User: The target is a bacterial DUF86 domain-containing protein, and the binder is an antibody Fv, with each chain numbered sequentially from its first residue.
Target sequence: MDKNIVYLRHILLATGKINEYVNRGGRKLFDKDTAIQDALIKQIEIIGEATRKISEEFKKDYPGVPWKKMVGMRDKLVHDYMGVDLEAVWKTAVEDIPELKKLIEKVLENLTPGT
Starting heavy and light chains: VH: DVQLQESGPSLVKPSQTLSLTCSVTGDTIRYAYISWIRKFPGNRLEYMGYVRRSGGTYYNPSLKSRISITRDTSKNQYYLDLNSVTTEDTATYYCANLALAYWGQGTLVTVSA VL: DIVLTQSPATLSVTPGNSVSLSCRASQSISNYLHWYQQKSHESPRLLIKYASQSLSGIPSRFRGRGRGTRFRLSINSVETEDFGMYFCQQSTSFPLTFGGGTKLEIK

Modelled complex:
Amino acid sequence: MDKNIVYLRHILLATGKINEYVNRGGRKLFDKDTAIQDALIKQIEIIGEATRKISEEFKKDYPGVPWKKMVGMRDKLVHDYMGVDLEAVWKTAVEDIPELKKLIEKVLENLTPGT
Amino acid sequence: DVQLQESGPSLVKPSQTLSLTCSVTGDTIRYAYISWIRKFPGNRLEYMGYVRRSGGTYYNPSLKSRISITRDTSKNQYYLDLNSVTTEDTATYYCANLALAYWGQGTLVTVSA
Amino acid sequence: DIVLTQSPATLSVTPGNSVSLSCRASQSISNYLHWYQQKSHESPRLLIKYASQSLSGIPSRFRGRGRGTRFRLSINSVETEDFGMYFCQQSTSFPLTFGGGTKLEIK
């Protein structure tokens, strides 16, 4: 299996876990449950790590995917002197991740066997 | 939402180069690869090859070194050049995405003296 | 190249009757077999992907089945809009290849 496809599937899995966590108890549970907070942050880091490993040639094939934003998602969640920005974590999870999931699914659908 | 359109001459003389353009509008994710396919008289379809947005290509060995598929990403245009044509290259030419789910309308090219 | 053999070459049918079209591959292609419809003066239209998965908007009377080397497309209660050419296409290896087609025509 193409290594880029492996990393895309890792990204897709991470987006699915984020959606699951968001849907368990919404904002109220997220605000109270540090395990859920940590899980969301970890999945966002996984997305960034997998995206760094995708080849630049592959990224050039799909300029409509926000590759740079995906790599940098965790960076906007952590401030040098403020720690973790939980509002940014939540907004990323509910606003950005569903759109990203759809984009990655579309990329994978575009890749047929024999490519 | 997504459109492909072939353009180019409808008549080409033997030994010349057949040159076609595929213009793409809409969703760029589905068009990371553009394929060329042709349909001969008698309903035989032949996959000719593809070009990636990044520039990489695949060519059907049946076309050997006669084929060139290129692109201009700033114009969202993709090009087919087929050299040294004969009357056997008379066909309707289509561009499509890699999965062959989205096709242009096709353009008939006749190779005749 | 993987050769796809479609049969029959022509099917004549009265609207309302059902038909089944055959596609045979020269080697196993798992479920990587896709079906297209092409009407006169139109581009091919993808109907079924991966042997049995209908695309959105495709009437339920179109059903695909098969795996390995033998595949079929069924059209239940053929309608007048269904007449035209039908092609199978494999995606296990390049070059992508098509069957020779089955012409569905009114009896």
Every structure and every binding label here comes from computed interfaces, not from experiment. Does the heavy-chain mutation R30Y improve predicted binding to the target?

Expert: Yes, binding is predicted to improve, and R30Y is carried into the parent. Heavy residue 30 sits in CDR-H1, at the edge of the interface. Arg30 only grazes target Asn110; Tyr30 touches Asn110 and Lys106, both lightly. A likely reason is charge: arginine brings a positive group close to the positive Lys106, and tyrosine does not.

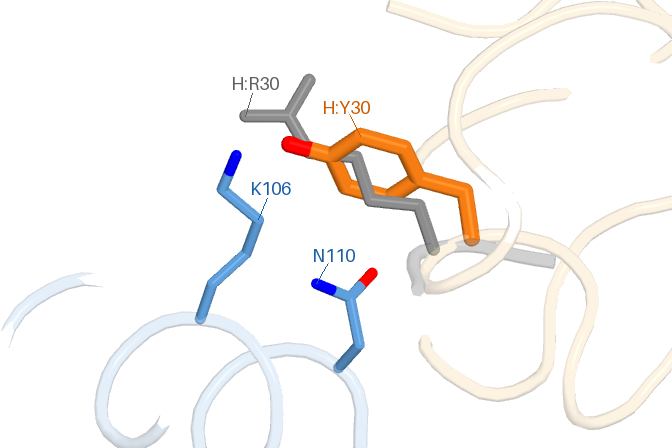
Close-up of heavy R30Y, with the old side chain in gray, the new one in orange and target residues Lys106 and Asn110 in blue. Only one of the repeated predictions is pictured each time, with dashes for its possible hydrogen bonds; a bond that most other predictions lack is treated as absent in the text.

User: With R30Y in the parent, take light Y50R, in CDR-L2. If it were adopted, would it be worth keeping for binding purposes?

Expert: Not especially; predicted binding barely changes, so the parent stays as it is. Light Tyr50 lays its ring against target Pro113, while Arg50 makes only slight contact there. Losing that packing costs little in the prediction, which suggests that this contact carries little of the binding.

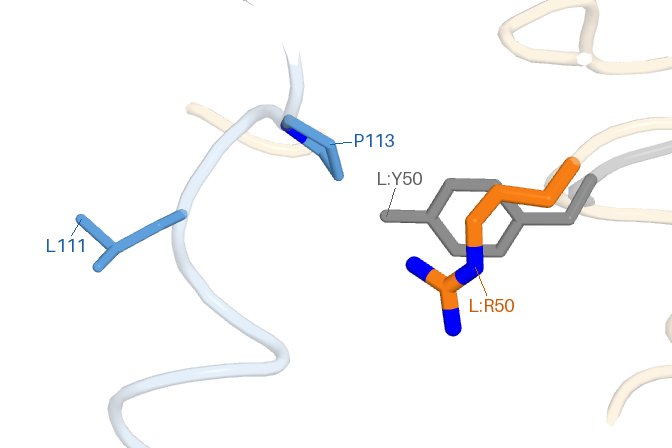
Close-up of light Y50R beside target residues Leu111 and Pro113.

User: Next is heavy I29Y, in CDR-H1. Would one anticipate this variant to bind the target less well than the parent?

Expert: Yes, much weaker binding is predicted, and the mutation is dropped. In the parent, Ile29 is buried among target Tyr62, Leu103, Lys106, Val107 and Asn110. With Tyr29, the model no longer places the antibody on the target with any confidence. The probable cause is size: a tyrosine ring is bulkier than isoleucine and carries a polar hydroxyl into a largely greasy pocket.

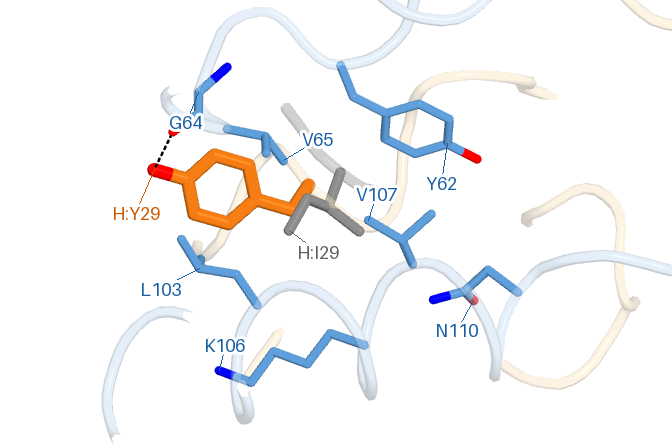
Close-up of heavy I29Y among target residues Tyr62, Gly64, Val65, Leu103, Lys106, Val107 and Asn110.

User: Back to heavy position 30, now tyrosine in the parent. Tag the Y30H variant with one of: better, worse, tie.

Expert: Worse, by prediction, so Tyr30 stays. His30 still brushes target Lys106 and Asn110, much as the tyrosine does. Elsewhere, heavy Arg52 loses its packing against target Glu57. Histidine is smaller and more polar than tyrosine and can carry some positive charge, which may suit the neighborhood of Lys106 less well.

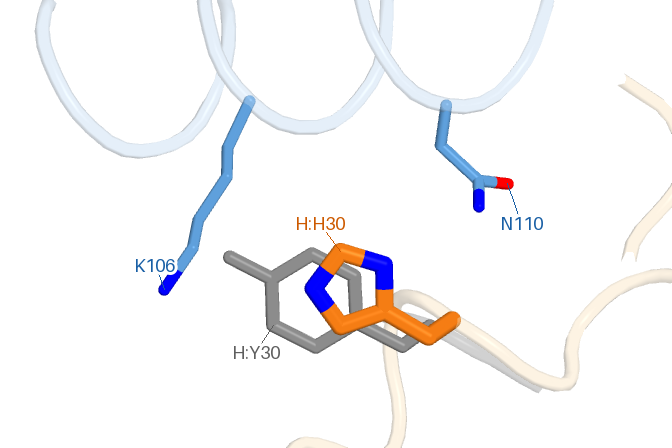
Close-up of heavy Y30H near target residues Lys106 and Asn110.

User: Now two mutations together: heavy N97G in CDR-H3 and light S91F in CDR-L3. Should I expect the pair to leave binding to the target intact, or change it?

Expert: Change it, much for the worse, according to the prediction; neither is kept. Heavy Asn97 hydrogen-bonds to target Asn110 in the parent, and light Ser91 lightly touches Thr112 and Pro113. With both changed, no reliable placement on the target remains. Glycine has no side chain to make that hydrogen bond, and phenylalanine is far larger than serine, so either could be to blame. The trial cannot separate them.

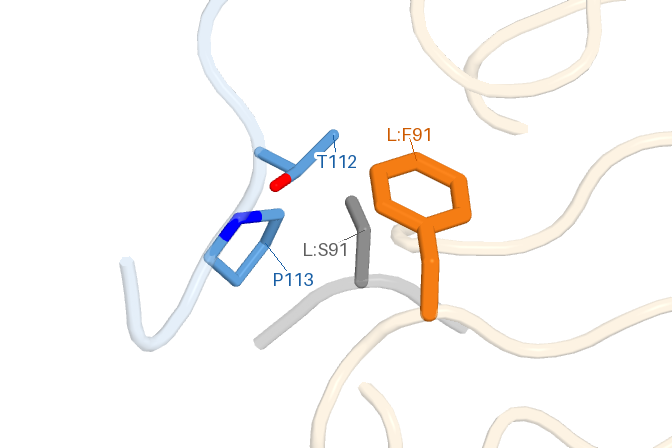
Close-up of light S91F, one of the two mutations, near target residues Thr112 and Pro113.

User: Heavy Y31G, also in CDR-H1, replaces a large ring with no side chain at all. Does it improve predicted binding to the target?

Expert: Yes, the prediction is better binding, and Y31G joins R30Y in the parent. Neither Tyr31 nor Gly31 makes a steady contact with the target, so the gain isn't a direct one. The one recorded change is at heavy Arg53, whose side chain now hydrogen-bonds to the backbone of target Asp61. Why losing the ring would bring that about is not clear from the contacts.

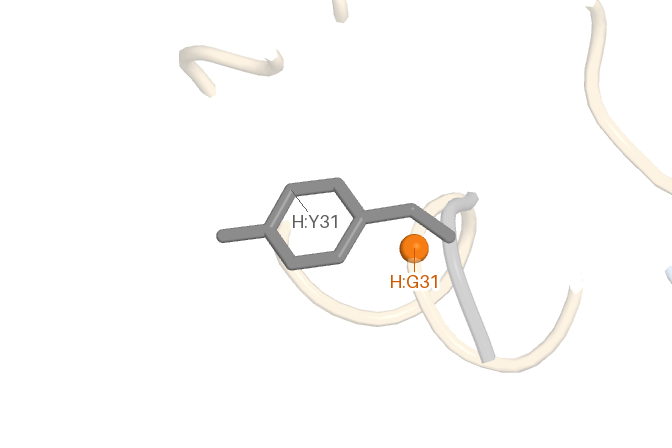
Close-up of heavy Y31G, where no target residue is close enough to be drawn.

User: From that new parent, take heavy I29V in CDR-H1 together with heavy R53Q in CDR-H2. If the two were adopted, would they be worth keeping for binding purposes?

Expert: No, predicted binding falls sharply with them, and the parent is unchanged. Val29 keeps the packing of Ile29 on target Tyr62, Lys106, Val107 and Asn110, along with its backbone hydrogen bond to Asn110. Gln53 still packs on Asp61 and Pro63, but the hydrogen bond from Arg53 to the backbone of Asp61 is gone. Losing arginine's positive charge beside the acidic Asp61 may matter, though so large a drop is more than these contacts explain, and the two mutations were not tried apart.

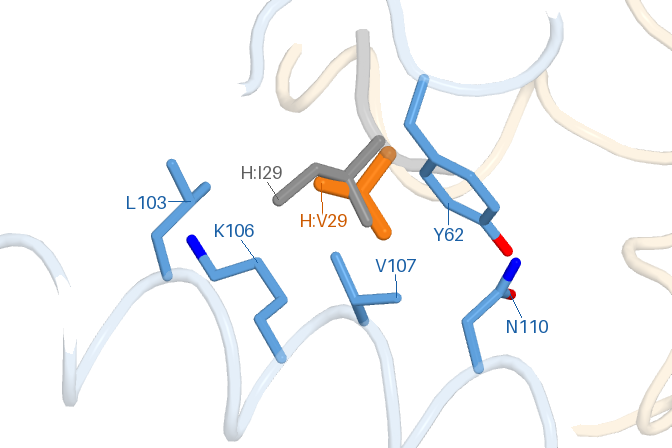
Close-up of heavy I29V, one of the two mutations, with target residues Tyr62, Leu103, Lys106, Val107 and Asn110.

User: Heavy L98A trims a side chain in CDR-H3. Would one anticipate this variant to bind the target less well than the parent?

Expert: No, comparable binding is predicted, and Leu98 stays. Leu98 packs on target Leu111; Ala98 rests on Asn110 and Thr112 instead. Heavy Tyr33 gains packing on Thr112, while heavy Ile29, light Tyr50 and light Phe94 lose contacts with Val107, Pro113 and Thr115 respectively. The gains and losses seem to offset each other.

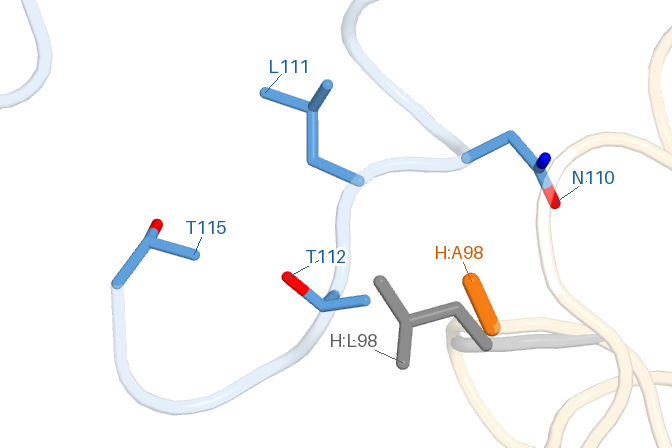
Close-up of heavy L98A with target residues Asn110, Leu111, Thr112 and Thr115.

User: Another pair: heavy Y30I in CDR-H1 and light F94L in CDR-L3. Tag the double variant with one of: better, worse, tie.

Expert: Tie, as predicted, so neither is adopted. Heavy Tyr30 packs on target Asn110, and Ile30 only skims it. Light Leu94 keeps the packing of Phe94 on Thr115. The salt bridge between heavy Asp27 and target Lys106 also disappears, yet the prediction hardly moves. Both replacements are uncharged and hydrophobic, like the residues they replace, which may be why the pair is tolerated.

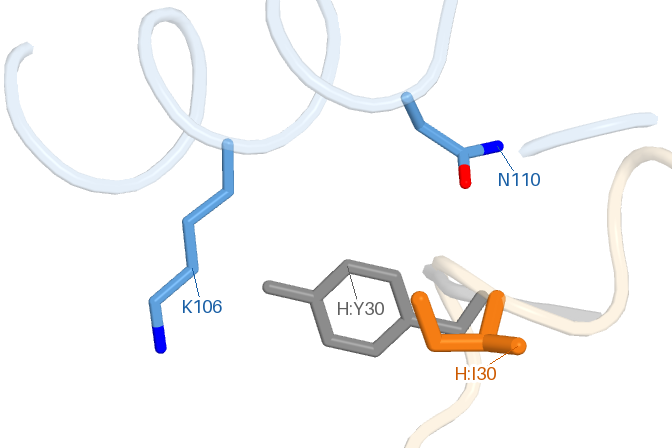
Close-up of heavy Y30I, one of the two mutations, near target residues Lys106 and Asn110.

User: Heavy Y33K puts a positive charge in CDR-H1. Should I expect it to leave binding to the target intact, or change it?

Expert: Change it, for the worse, by prediction; Tyr33 remains in the parent. Tyr33 packs on target Leu111. Lys33 gives that up and barely reaches Asp61, although heavy Leu98 picks up packing on Thr112. A charged, flexible lysine is a poor substitute for an aromatic ring against a leucine, and its contact with the acidic Asp61 looks too slight to compensate.

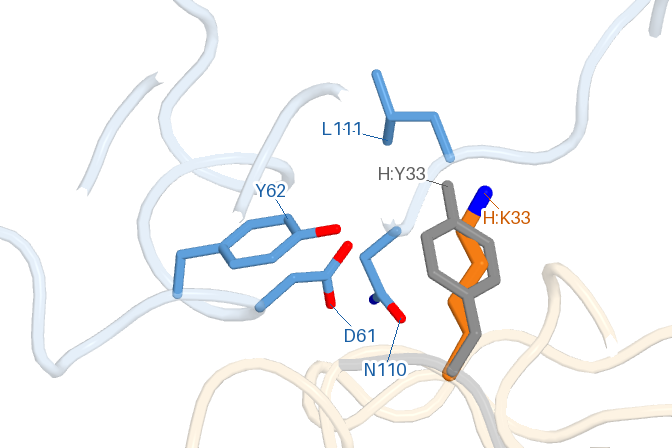
Close-up of heavy Y33K with target residues Asp61, Tyr62, Asn110 and Leu111.

User: On the light chain, Q53E adds a negative charge in CDR-L2. Does it improve predicted binding to the target?

Expert: No, it's predicted to be roughly neutral, and Gln53 stays. Neither Gln53 nor Glu53 holds a steady contact with the target, so there is little for the new charge to act on. Heavy Tyr30 loses its packing on target Asn110 in this model, without a visible effect on the outcome.

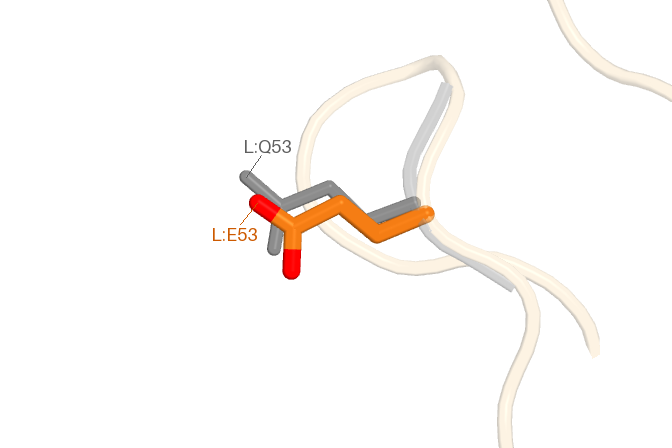
Close-up of light Q53E, where no target residue is close enough to be drawn.

User: Heavy I29L swaps one aliphatic side chain for another of the same size. If it were adopted, would it be worth keeping for binding purposes?

Expert: Not especially; predicted binding barely changes, and Ile29 stays. Leu29 still packs on target Tyr62, Lys106 and Asn110, but it loses Val107 and the backbone hydrogen bond to Asn110. Keeping a greasy side chain of equal size in the pocket probably preserves most of what this position offers.

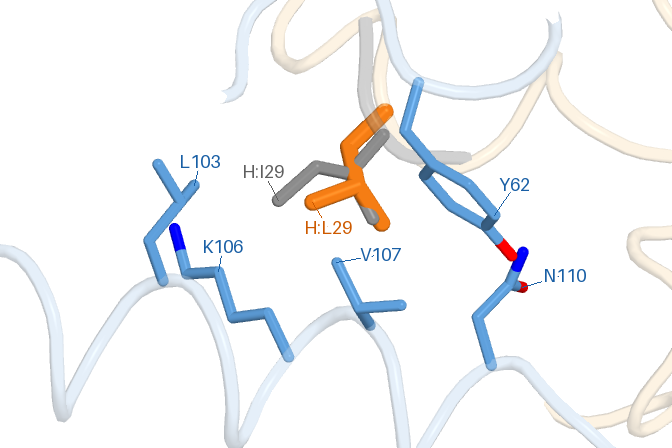
Close-up of heavy I29L with target residues Tyr62, Leu103, Lys106, Val107 and Asn110.

User: Now heavy R52H in CDR-H2 with heavy A99F in CDR-H3. Would one anticipate the double variant to bind the target less well than the parent?

Expert: Yes, far weaker binding is predicted, and both are set aside. Arg52 forms a salt bridge with target Asp61, and Ala99 sits lightly against Glu109, Asn110 and Thr112. The variant has no dependable modelled position on the target. Histidine is shorter than arginine and mostly uncharged, while phenylalanine adds bulk where alanine fits closely. Either change could be responsible, and the trial doesn't say which.

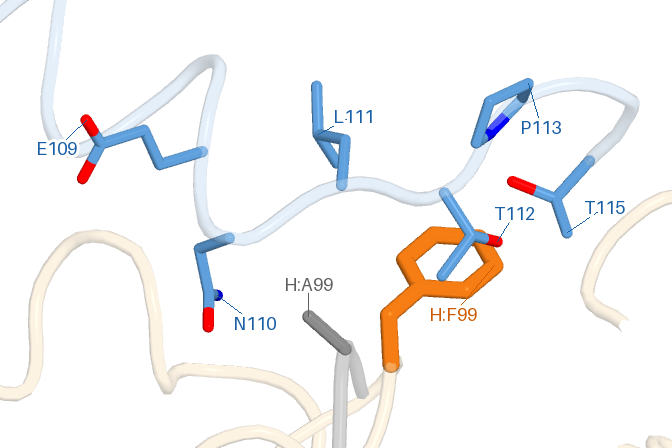
Close-up of heavy A99F, one of the two mutations, laid onto the earlier design's pose with target residues Glu109, Asn110, Leu111, Thr112, Pro113 and Thr115.

User: Heavy R53M in CDR-H2 and heavy L98P in CDR-H3 come together. Tag the variant with one of: better, worse, tie.

Expert: Worse, in the prediction, so the parent holds. Met53 still packs on target Asp61 and Pro63 but loses arginine's hydrogen bond to the backbone of Asp61. Pro98 leaves Leu111 for Asn110 and gains a backbone hydrogen bond to Thr112, and heavy Ala99 gains a backbone-to-backbone one with Asn110. Since the new contacts are around CDR-H3, the loss of arginine's polar, charged group is a plausible cause, but not an isolated one.

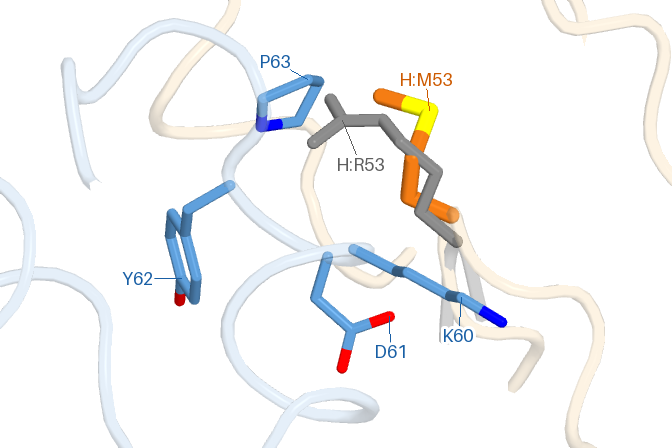
Close-up of heavy R53M, one of the two mutations, with target residues Lys60, Asp61, Tyr62 and Pro63.

User: Heavy Y33K and heavy L98A have each been tried alone. Should I expect the two together to leave binding to the target intact, or change it?

Expert: Change it, for the better, by prediction, and both enter the parent. Alone, Y33K was predicted worse and L98A about even, so the benefit belongs to the combination. Lys33 now hydrogen-bonds to target Thr112, and Ala98 packs on Asn110 with a backbone hydrogen bond to Thr112. On the light chain, His34 and Ser91 pack on Pro113, and Ser91 also hydrogen-bonds to its backbone. Perhaps the smaller alanine leaves room for lysine to settle.

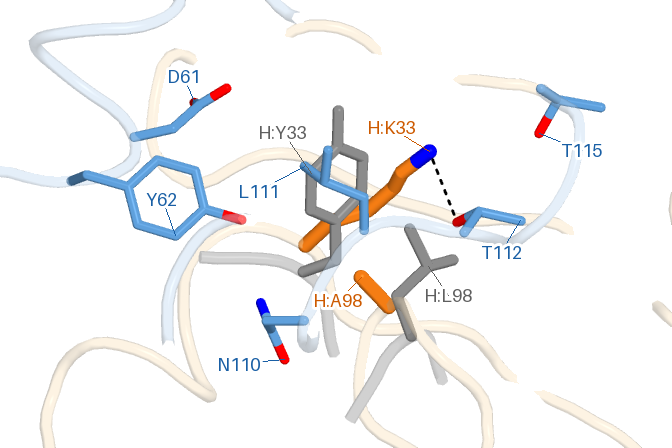
Close-up of heavy Y33K and L98A together, with target residues Asp61, Tyr62, Asn110, Leu111, Thr112 and Thr115.

User: On this parent, light Y50R and light Q53E are combined in CDR-L2. Does the pair improve predicted binding to the target?

Expert: No, it's predicted to be roughly neutral, and the parent stands. Arg50 again only skims target Pro113, where Tyr50 packs, and Glu53, like Gln53, has no steady contact. Light Tyr32 gains packing on Pro113 while light Ser91 loses its own, so one contact may stand in for another.

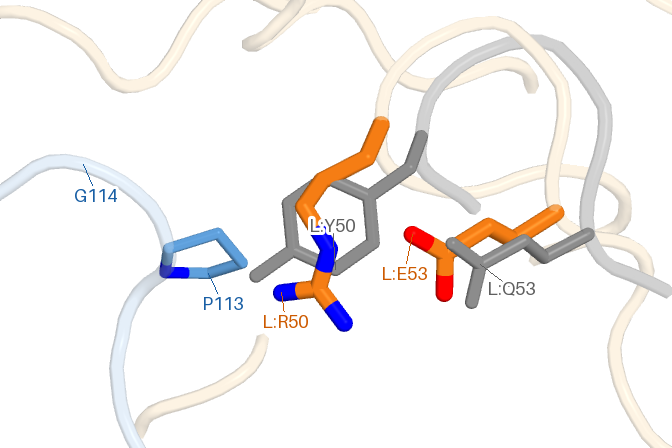
Close-up of light Y50R and Q53E near target residues Pro113 and Gly114.

User: Which design is the overall best, then?

Expert: It is the parent from the combined Y33K and L98A trial, carrying heavy R30Y, Y31G, Y33K and L98A on an unchanged light chain. It is predicted to bind far better than the starting design.
Best design, heavy and light chains: VH: DVQLQESGPSLVKPSQTLSLTCSVTGDTIYGAKISWIRKFPGNRLEYMGYVRRSGGTYYNPSLKSRISITRDTSKNQYYLDLNSVTTEDTATYYCANAALAYWGQGTLVTVSA VL: DIVLTQSPATLSVTPGNSVSLSCRASQSISNYLHWYQQKSHESPRLLIKYASQSLSGIPSRFRGRGRGTRFRLSINSVETEDFGMYFCQQSTSFPLTFGGGTKLEIK

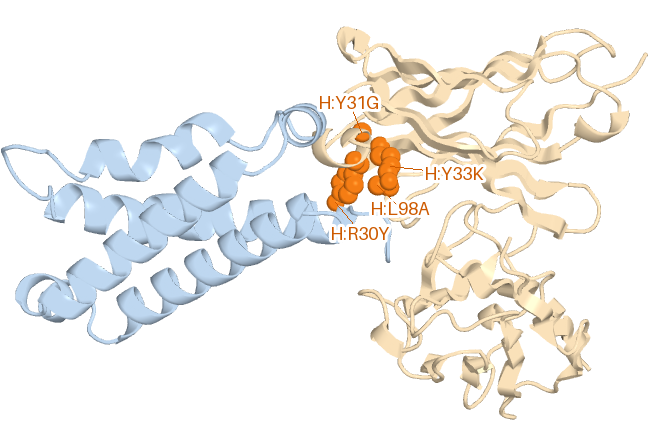
The whole final complex, with the target in pale blue, the binder in pale orange and the side chains that differ from the start as orange spheres.

User: What does this target want from a binder?

Expert: The predictions favor a heavy chain that does most of the work. Position 29 wants a mid-sized aliphatic side chain against target Tyr62, Lys106 and Asn110: isoleucine and leucine come out level, and tyrosine far worse. Valine was tried only alongside R53Q, so its own effect is open.

Target Asp61 favors positive partners. Keep arginine at heavy 52 for the salt bridge and at heavy 53 for the hydrogen bond to the backbone; replacements at both fared worse, though always with a second mutation present. Heavy Asp27 pairs with Lys106 and heavy Ser54 hydrogen-bonds to Asp61, but neither was varied.

At heavy 30, tyrosine is preferred to arginine or histidine, and glycine is preferred to tyrosine at heavy 31. Treat heavy 33 and 98 as a pair: lysine is favored with alanine at 98, not with leucine there.

Around target Asn110 to Thr115, asparagine at heavy 97 and small residues at heavy 99 and light 91 look prudent, though the evidence comes from double mutations. Light 50 and 53 are tolerant, and light 94 seems to accept a hydrophobic residue against Thr115. Above all, avoid adding bulk at heavy 29, and be wary of giving up the arginines that face Asp61.